Side-chain changes in a nanobody against a DUF1330 domain-containing protein

The target is a DUF1330 domain-containing protein from Micrococcaceae, and the sequence used may represent a single domain of it. The site spans a helical face that mixes nonpolar and acidic side chains, together with neighbouring strands and a loop.

Target sequence: MSAYVVVALEVNEEEQFAEYVEKVADSFGLYSVDVLASSSELEMIEGVAPSERIVILRFESPERARSWYSSPEYQRALPLRHAAADTKFMVTVKGLALA

Starting nanobody: QVQLVESGGGLVQPGGSLRLSCAASGFTDFSYLIYIMGWFRQAPGQGLEAVAAIRASGSVTYYADSVKGRFTISRDNSKNTLYLQMNSLRAEDTAVYYCAAAIGSGFKDYRAPKYWGQGTLVTVSS

All structures are computed rather than measured, and each outcome reflects how a structure prediction model scores the variant's interface. Residues are numbered sequentially along each chain, without an antibody numbering scheme.

In the starting design, CDR1 lays F30 and L33 against the target's helix and I34 against its V35, while D29 engages target S39, S40 and R53. In CDR2, R55 rests on target A25, and S57 and S59 hydrogen-bond to target D26. Framework N77 hydrogen-bonds to target E22. Each variant is made from, and compared with, the best nanobody so far, called the baseline.

1. Changing F to K at position 30 makes predicted binding far weaker. This CDR1 ring lies against target E14, F17, A18 and R53, whereas the lysine variant cannot be placed reliably. Losing nonpolar packing and bringing a positive charge near R53 are plausible causes.

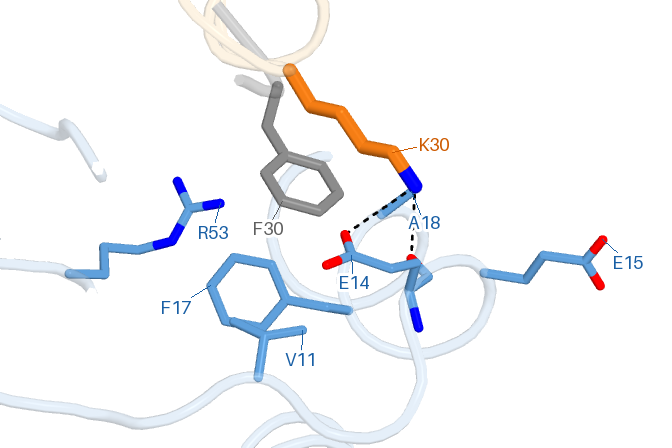
F to K at position 30 near target E14, F17, A18 and R53, with the old side chain gray, the new one orange and target residues blue. The close-ups each come from a single predicted structure, whose polar contacts are dashed; the text counts only contacts that most of the models share.

2. The variant with A to V at position 56, in CDR2, is far inferior by the score. Alanine only grazes target E22 and A25, and with valine no dependable binding arrangement emerges. There may be too little room beside the helix for a branched side chain.

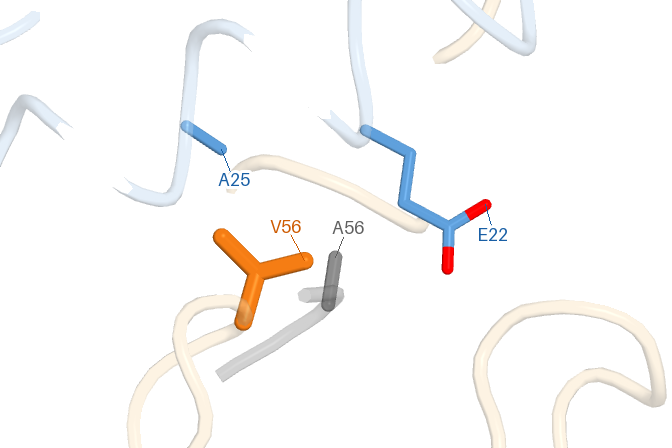
A to V at position 56, with target E22 and A25.

3. A to W at position 56 is expected to hurt greatly. A bulky indole replaces the methyl group near target E22 and A25, and the nanobody's placement becomes uncertain. Together with valine, this suggests that light contact need not mean spare room.

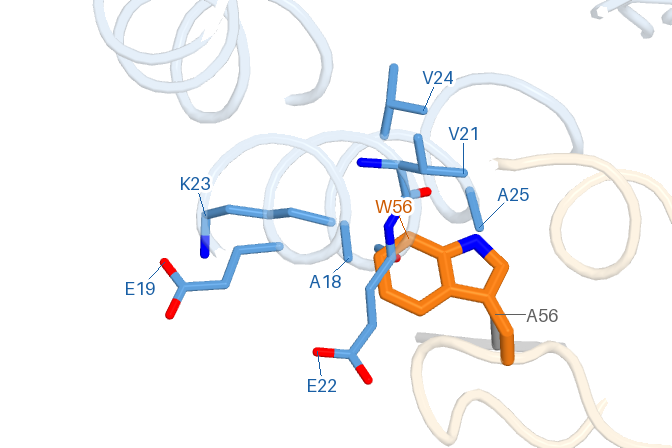
A to W at position 56, laid onto the earlier design's pose, near target V21, E22 and A25.

4. With K to R at position 114, in CDR3, predicted binding is essentially unchanged. The positive charge is conserved, and neither side chain makes a lasting contact with the target. The starting design remains the baseline.

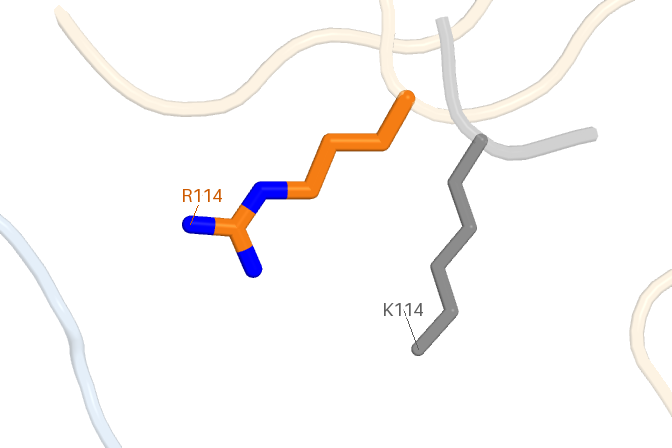
K to R at position 114, with no target residue close enough to draw.

5. F to D at position 30 gives much weaker predicted binding. No reliable complex is modelled once the ring against target E14, F17, A18 and R53 is gone. Since both lysine and aspartate fare badly, this patch probably calls for nonpolar surface more than for either charge.

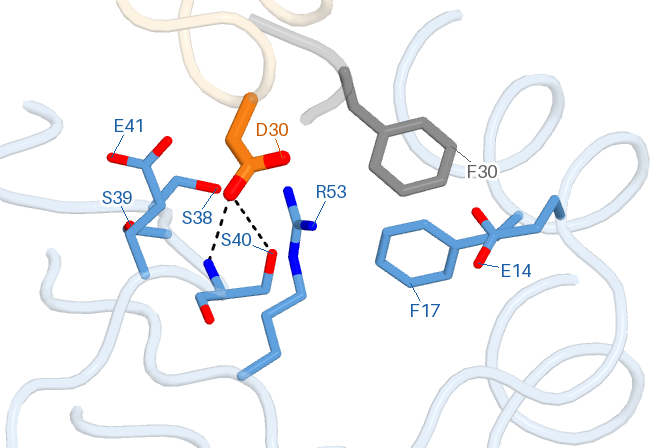
F to D at position 30, with target E14, F17, S39 and R53.

6. Combining F to Y at position 30, L to I at position 33 and A to Y at position 56 yields a variant inferior by the score. All three original residues meet the target's helix, but the new pose is too uncertain to interpret. The loss cannot be assigned to any one change.

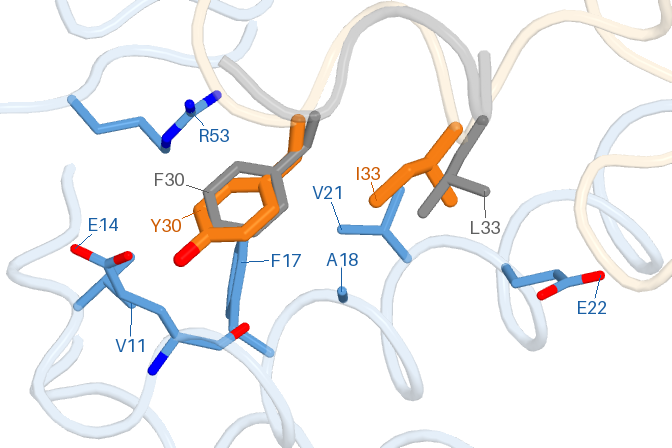
F to Y at position 30 and L to I at position 33, with target F17, A18, V21 and R53.

7. On its own, L to I at position 33 is expected to hurt severely. Leucine fits against target A18 and V21, and its isomer leaves the nanobody without a trustworthy placement. Branching nearer the backbone may spoil that fit. The contacts do not explain why the preceding combination loses less.

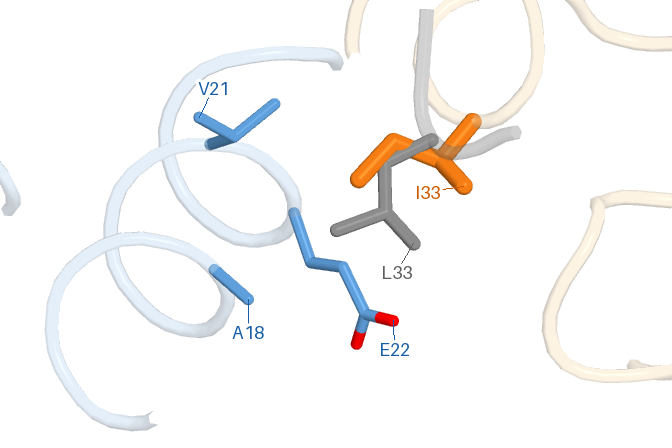
L to I at position 33, with target A18, V21 and E22.

8. Changing K to N at position 114 makes predicted binding stronger, and this variant becomes the baseline. A neutral amide replaces a positive charge in CDR3, but neither residue touches the target consistently, so direct contacts do not account for the gain.

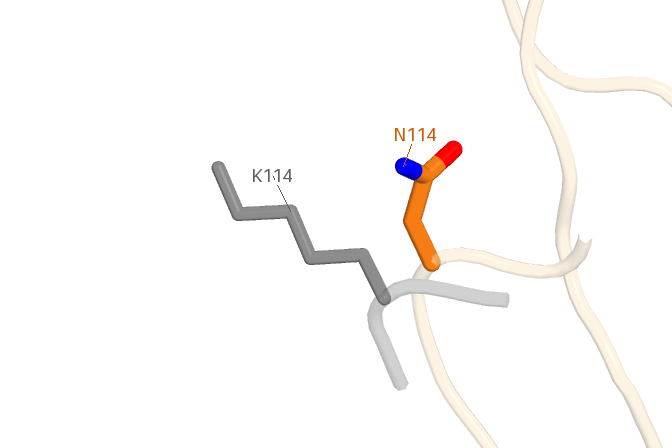
K to N at position 114, with no target residue near enough to show.

9. The variant with F to Y at position 30, I to Y at position 34 and T to I at position 61 is superior by the score, and all three changes are carried forward. Y30 keeps the packing against target F17, A18 and R53 and hydrogen-bonds to E14. Where I34 meets only target V35, Y34 spreads across V21, F28, V35 and S38 and hydrogen-bonds to S38. Position 61, in CDR2, has no stable contact before or after, and a backbone hydrogen bond between binder D29 and target R53 is lost. The reach of Y34 across helix and strand is a plausible source of the gain, although no change is isolated.

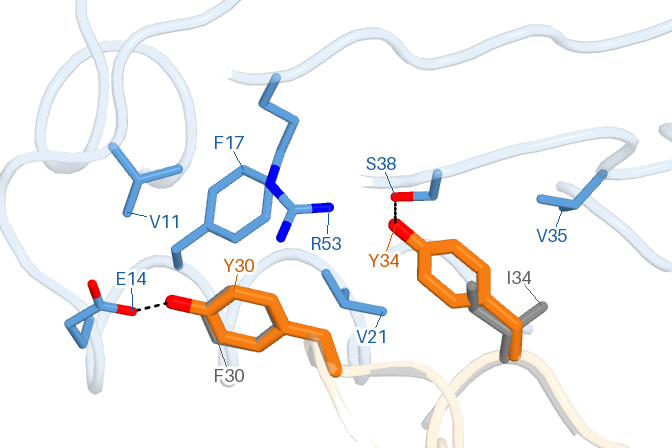
F to Y at position 30 and I to Y at position 34, with target E14, F17, V21, V35 and S38.

10. R to S at position 55, in CDR2, weakens predicted binding. Serine trades arginine's packing against target A25 for a hydrogen bond to D26. Binder Y30 also loses its bond to target E14, and binder N77 its packing against E22. The new bond apparently cannot make up for the long side chain.

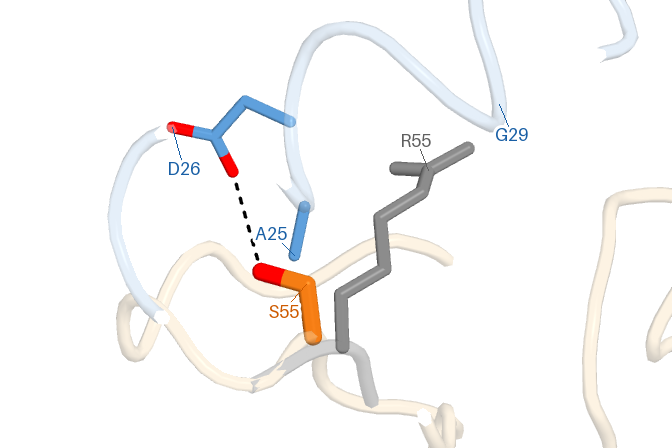
R to S at position 55, with target A25, D26 and G29.

11. Y to L at position 30 is about level by the score, so the baseline keeps tyrosine. Leucine retains target F17 and A18 but gives up E14 and R53. Elsewhere, binder D29 gains a hydrogen bond to target S39, and binder R55 a salt bridge with D26. Nonpolar contact may be the main need at position 30, though these gains could mask a cost.

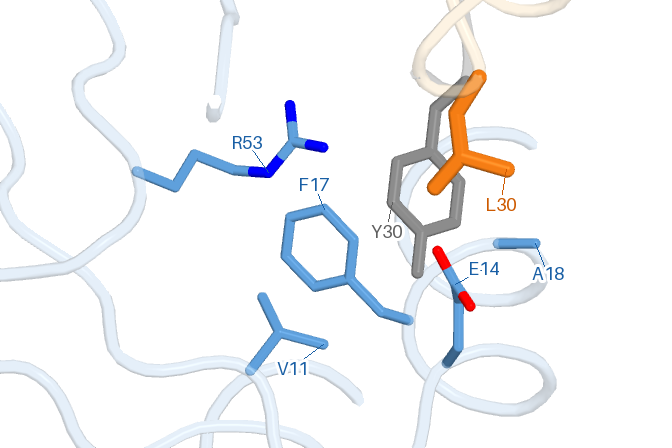
Y to L at position 30, with target E14, F17, A18 and R53.

12. I to L at position 103, in CDR3, is expected to help, and it joins the baseline. Isoleucine just brushes target V35, leucine has no persistent contact, and binder Y30 loses its hydrogen bond to target E14. These contacts leave the improvement unexplained.

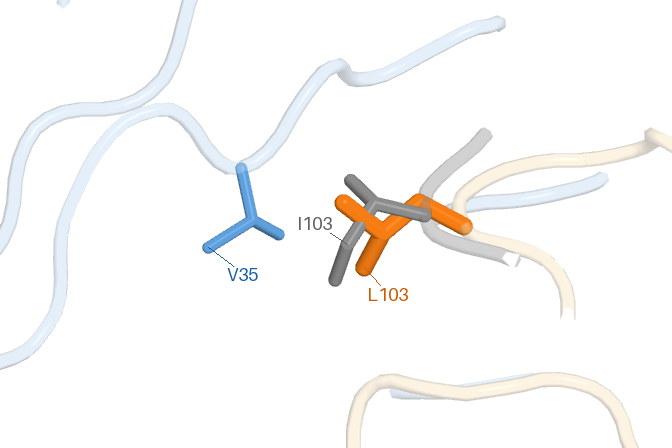
I to L at position 103, with target V35.

13. With D to E at position 29, Y to L at position 34 and R to M at position 55, predicted binding is far weaker. E29 keeps a hydrogen bond to target S40 and the salt bridge with R53, but loses S39 and the S40 backbone. L34 reaches only target V21, and M55 lies against D26 instead of A25. Binder Y30 picks up target V21, while binder N77 stops packing against E22. The thinner contacts at positions 29 and 34 may both contribute, but the effects cannot be separated.

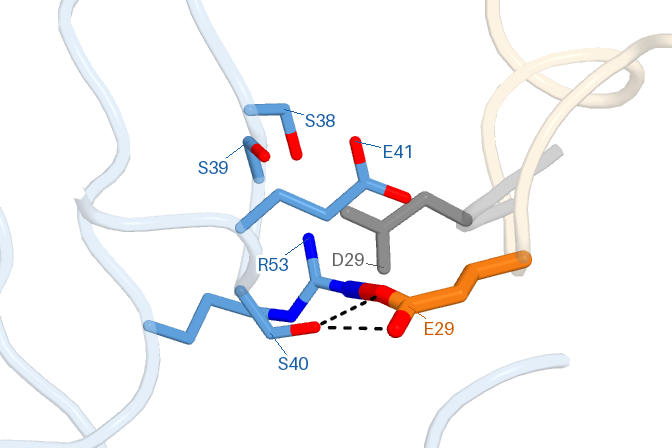
D to E at position 29, with target S39, S40 and R53.

14. Together, Y to R at position 30, Y to E at position 34 and R to Y at position 55 give a variant far inferior by the score. The pose shifts, and R30 leaves target F17 and A18 to hydrogen-bond with S38, close to the like charge of R53. E34 exchanges tyrosine's broad packing for contact with target F17 and a salt bridge with R53, while Y55 rests on E22 and A25. Binder T28 and D29 gain hydrogen bonds to target E41, but D29 now sits near that residue's negative charge and loses its R53 salt bridge and a bond to S40. Binder L33 loses target A18. The new charges seem to rearrange the interface at the expense of nonpolar packing.

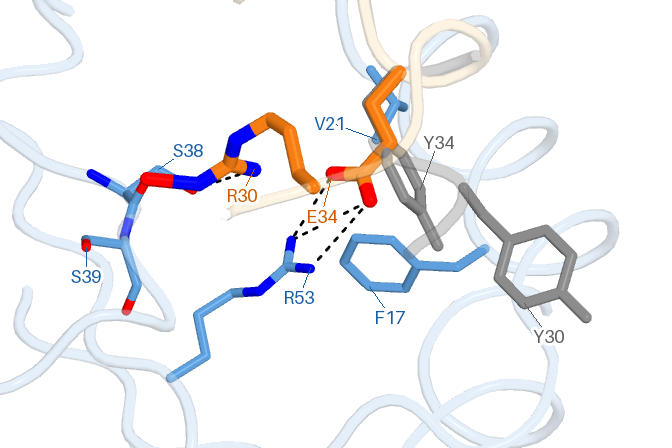
Y to R at position 30 and Y to E at position 34, with the old binder laid onto the new pose near target F17, S38 and R53.

15. R to G at position 55 is expected to hurt substantially. Packing against target A25 disappears, and glycine makes only glancing contact with D26. As with serine, lost side-chain reach is a likely cause, and added backbone flexibility may deepen the penalty.

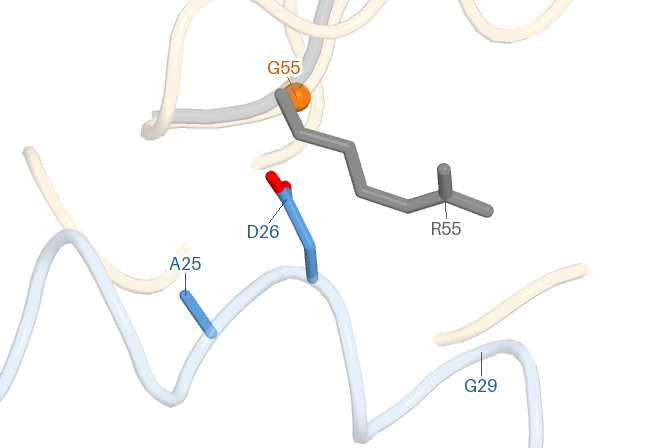
R to G at position 55, with target A25, D26 and G29.

16. Changing Y to V at position 30, L to V at position 33 and Y to F at position 34 leaves predicted binding much weaker. The original residues cover the target's helical face from F17 to F28, and the variant has no credible pose. Shorter, branched side chains and removal of the hydroxyl that bonds to target S38 could each be responsible.

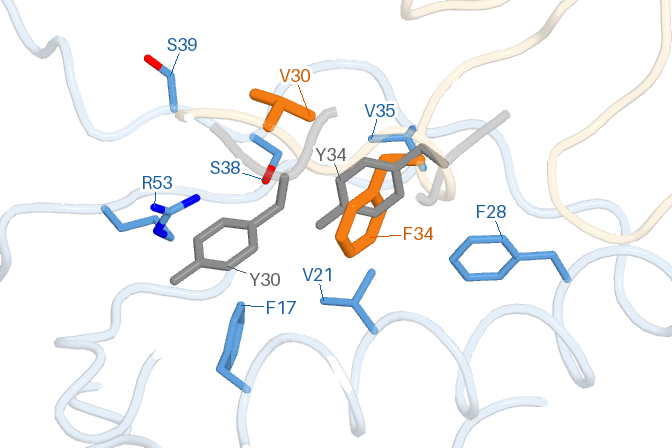
Y to F at position 34 and Y to V at position 30, with target F17, V21, F28, V35 and S38.

17. The variant with D to R at position 29 is inferior by the score. Aspartate hydrogen-bonds to target S39 and S40 and pairs with R53, whereas arginine forms a salt bridge with E14 instead. Binder Y30 regains its bond to E14, but these additions apparently fall short of the lost polar network.

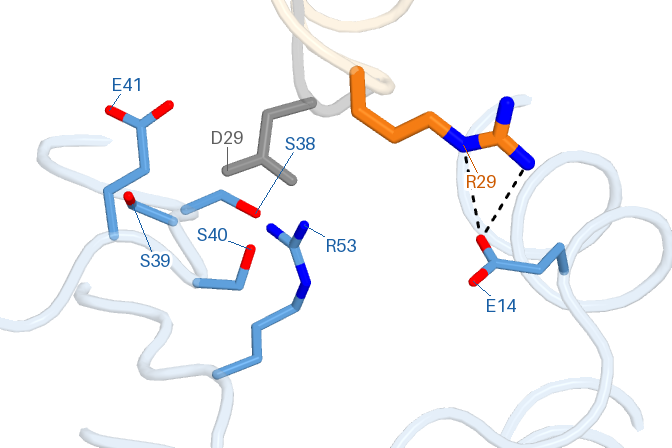
D to R at position 29, with target E14, S39, S40 and R53.

The best design overall is variant 12, which carries F to Y at position 30, I to Y at position 34, T to I at position 61, I to L at position 103 and K to N at position 114. Its predicted binding is far stronger than that of the start, and its interface is modelled with moderate confidence.

Final nanobody: QVQLVESGGGLVQPGGSLRLSCAASGFTDYSYLYYIMGWFRQAPGQGLEAVAAIRASGSVIYYADSVKGRFTISRDNSKNTLYLQMNSLRAEDTAVYYCAAALGSGFKDYRAPNYWGQGTLVTVSS

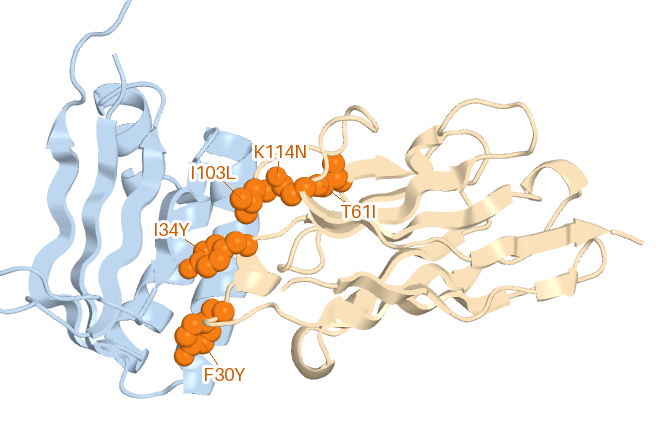
The final complex, with the target pale blue, the binder pale orange and side chains that differ from the start as orange spheres.

The predictions favor an interface carried by CDR1. They prefer aspartate at position 29 for target S39, S40 and R53, and a sizeable uncharged residue, such as tyrosine or leucine, at position 30 over F17 and A18. Leucine suits position 33 against the helix, and tyrosine at position 34 spans helix and strand, although it is tested only alongside other changes. In CDR2, they favor arginine at position 55 and alanine at position 56, while binder S57, S59 and framework N77, never varied, supply hydrogen bonds to target D26 and E22. Leucine at position 103 and asparagine at position 114 are expected to help without stable contact. By the same predictions, a binder should avoid charge at position 30, reversed charge at 29, branching near the backbone at 33, a very short side chain at 55 and added bulk at 56.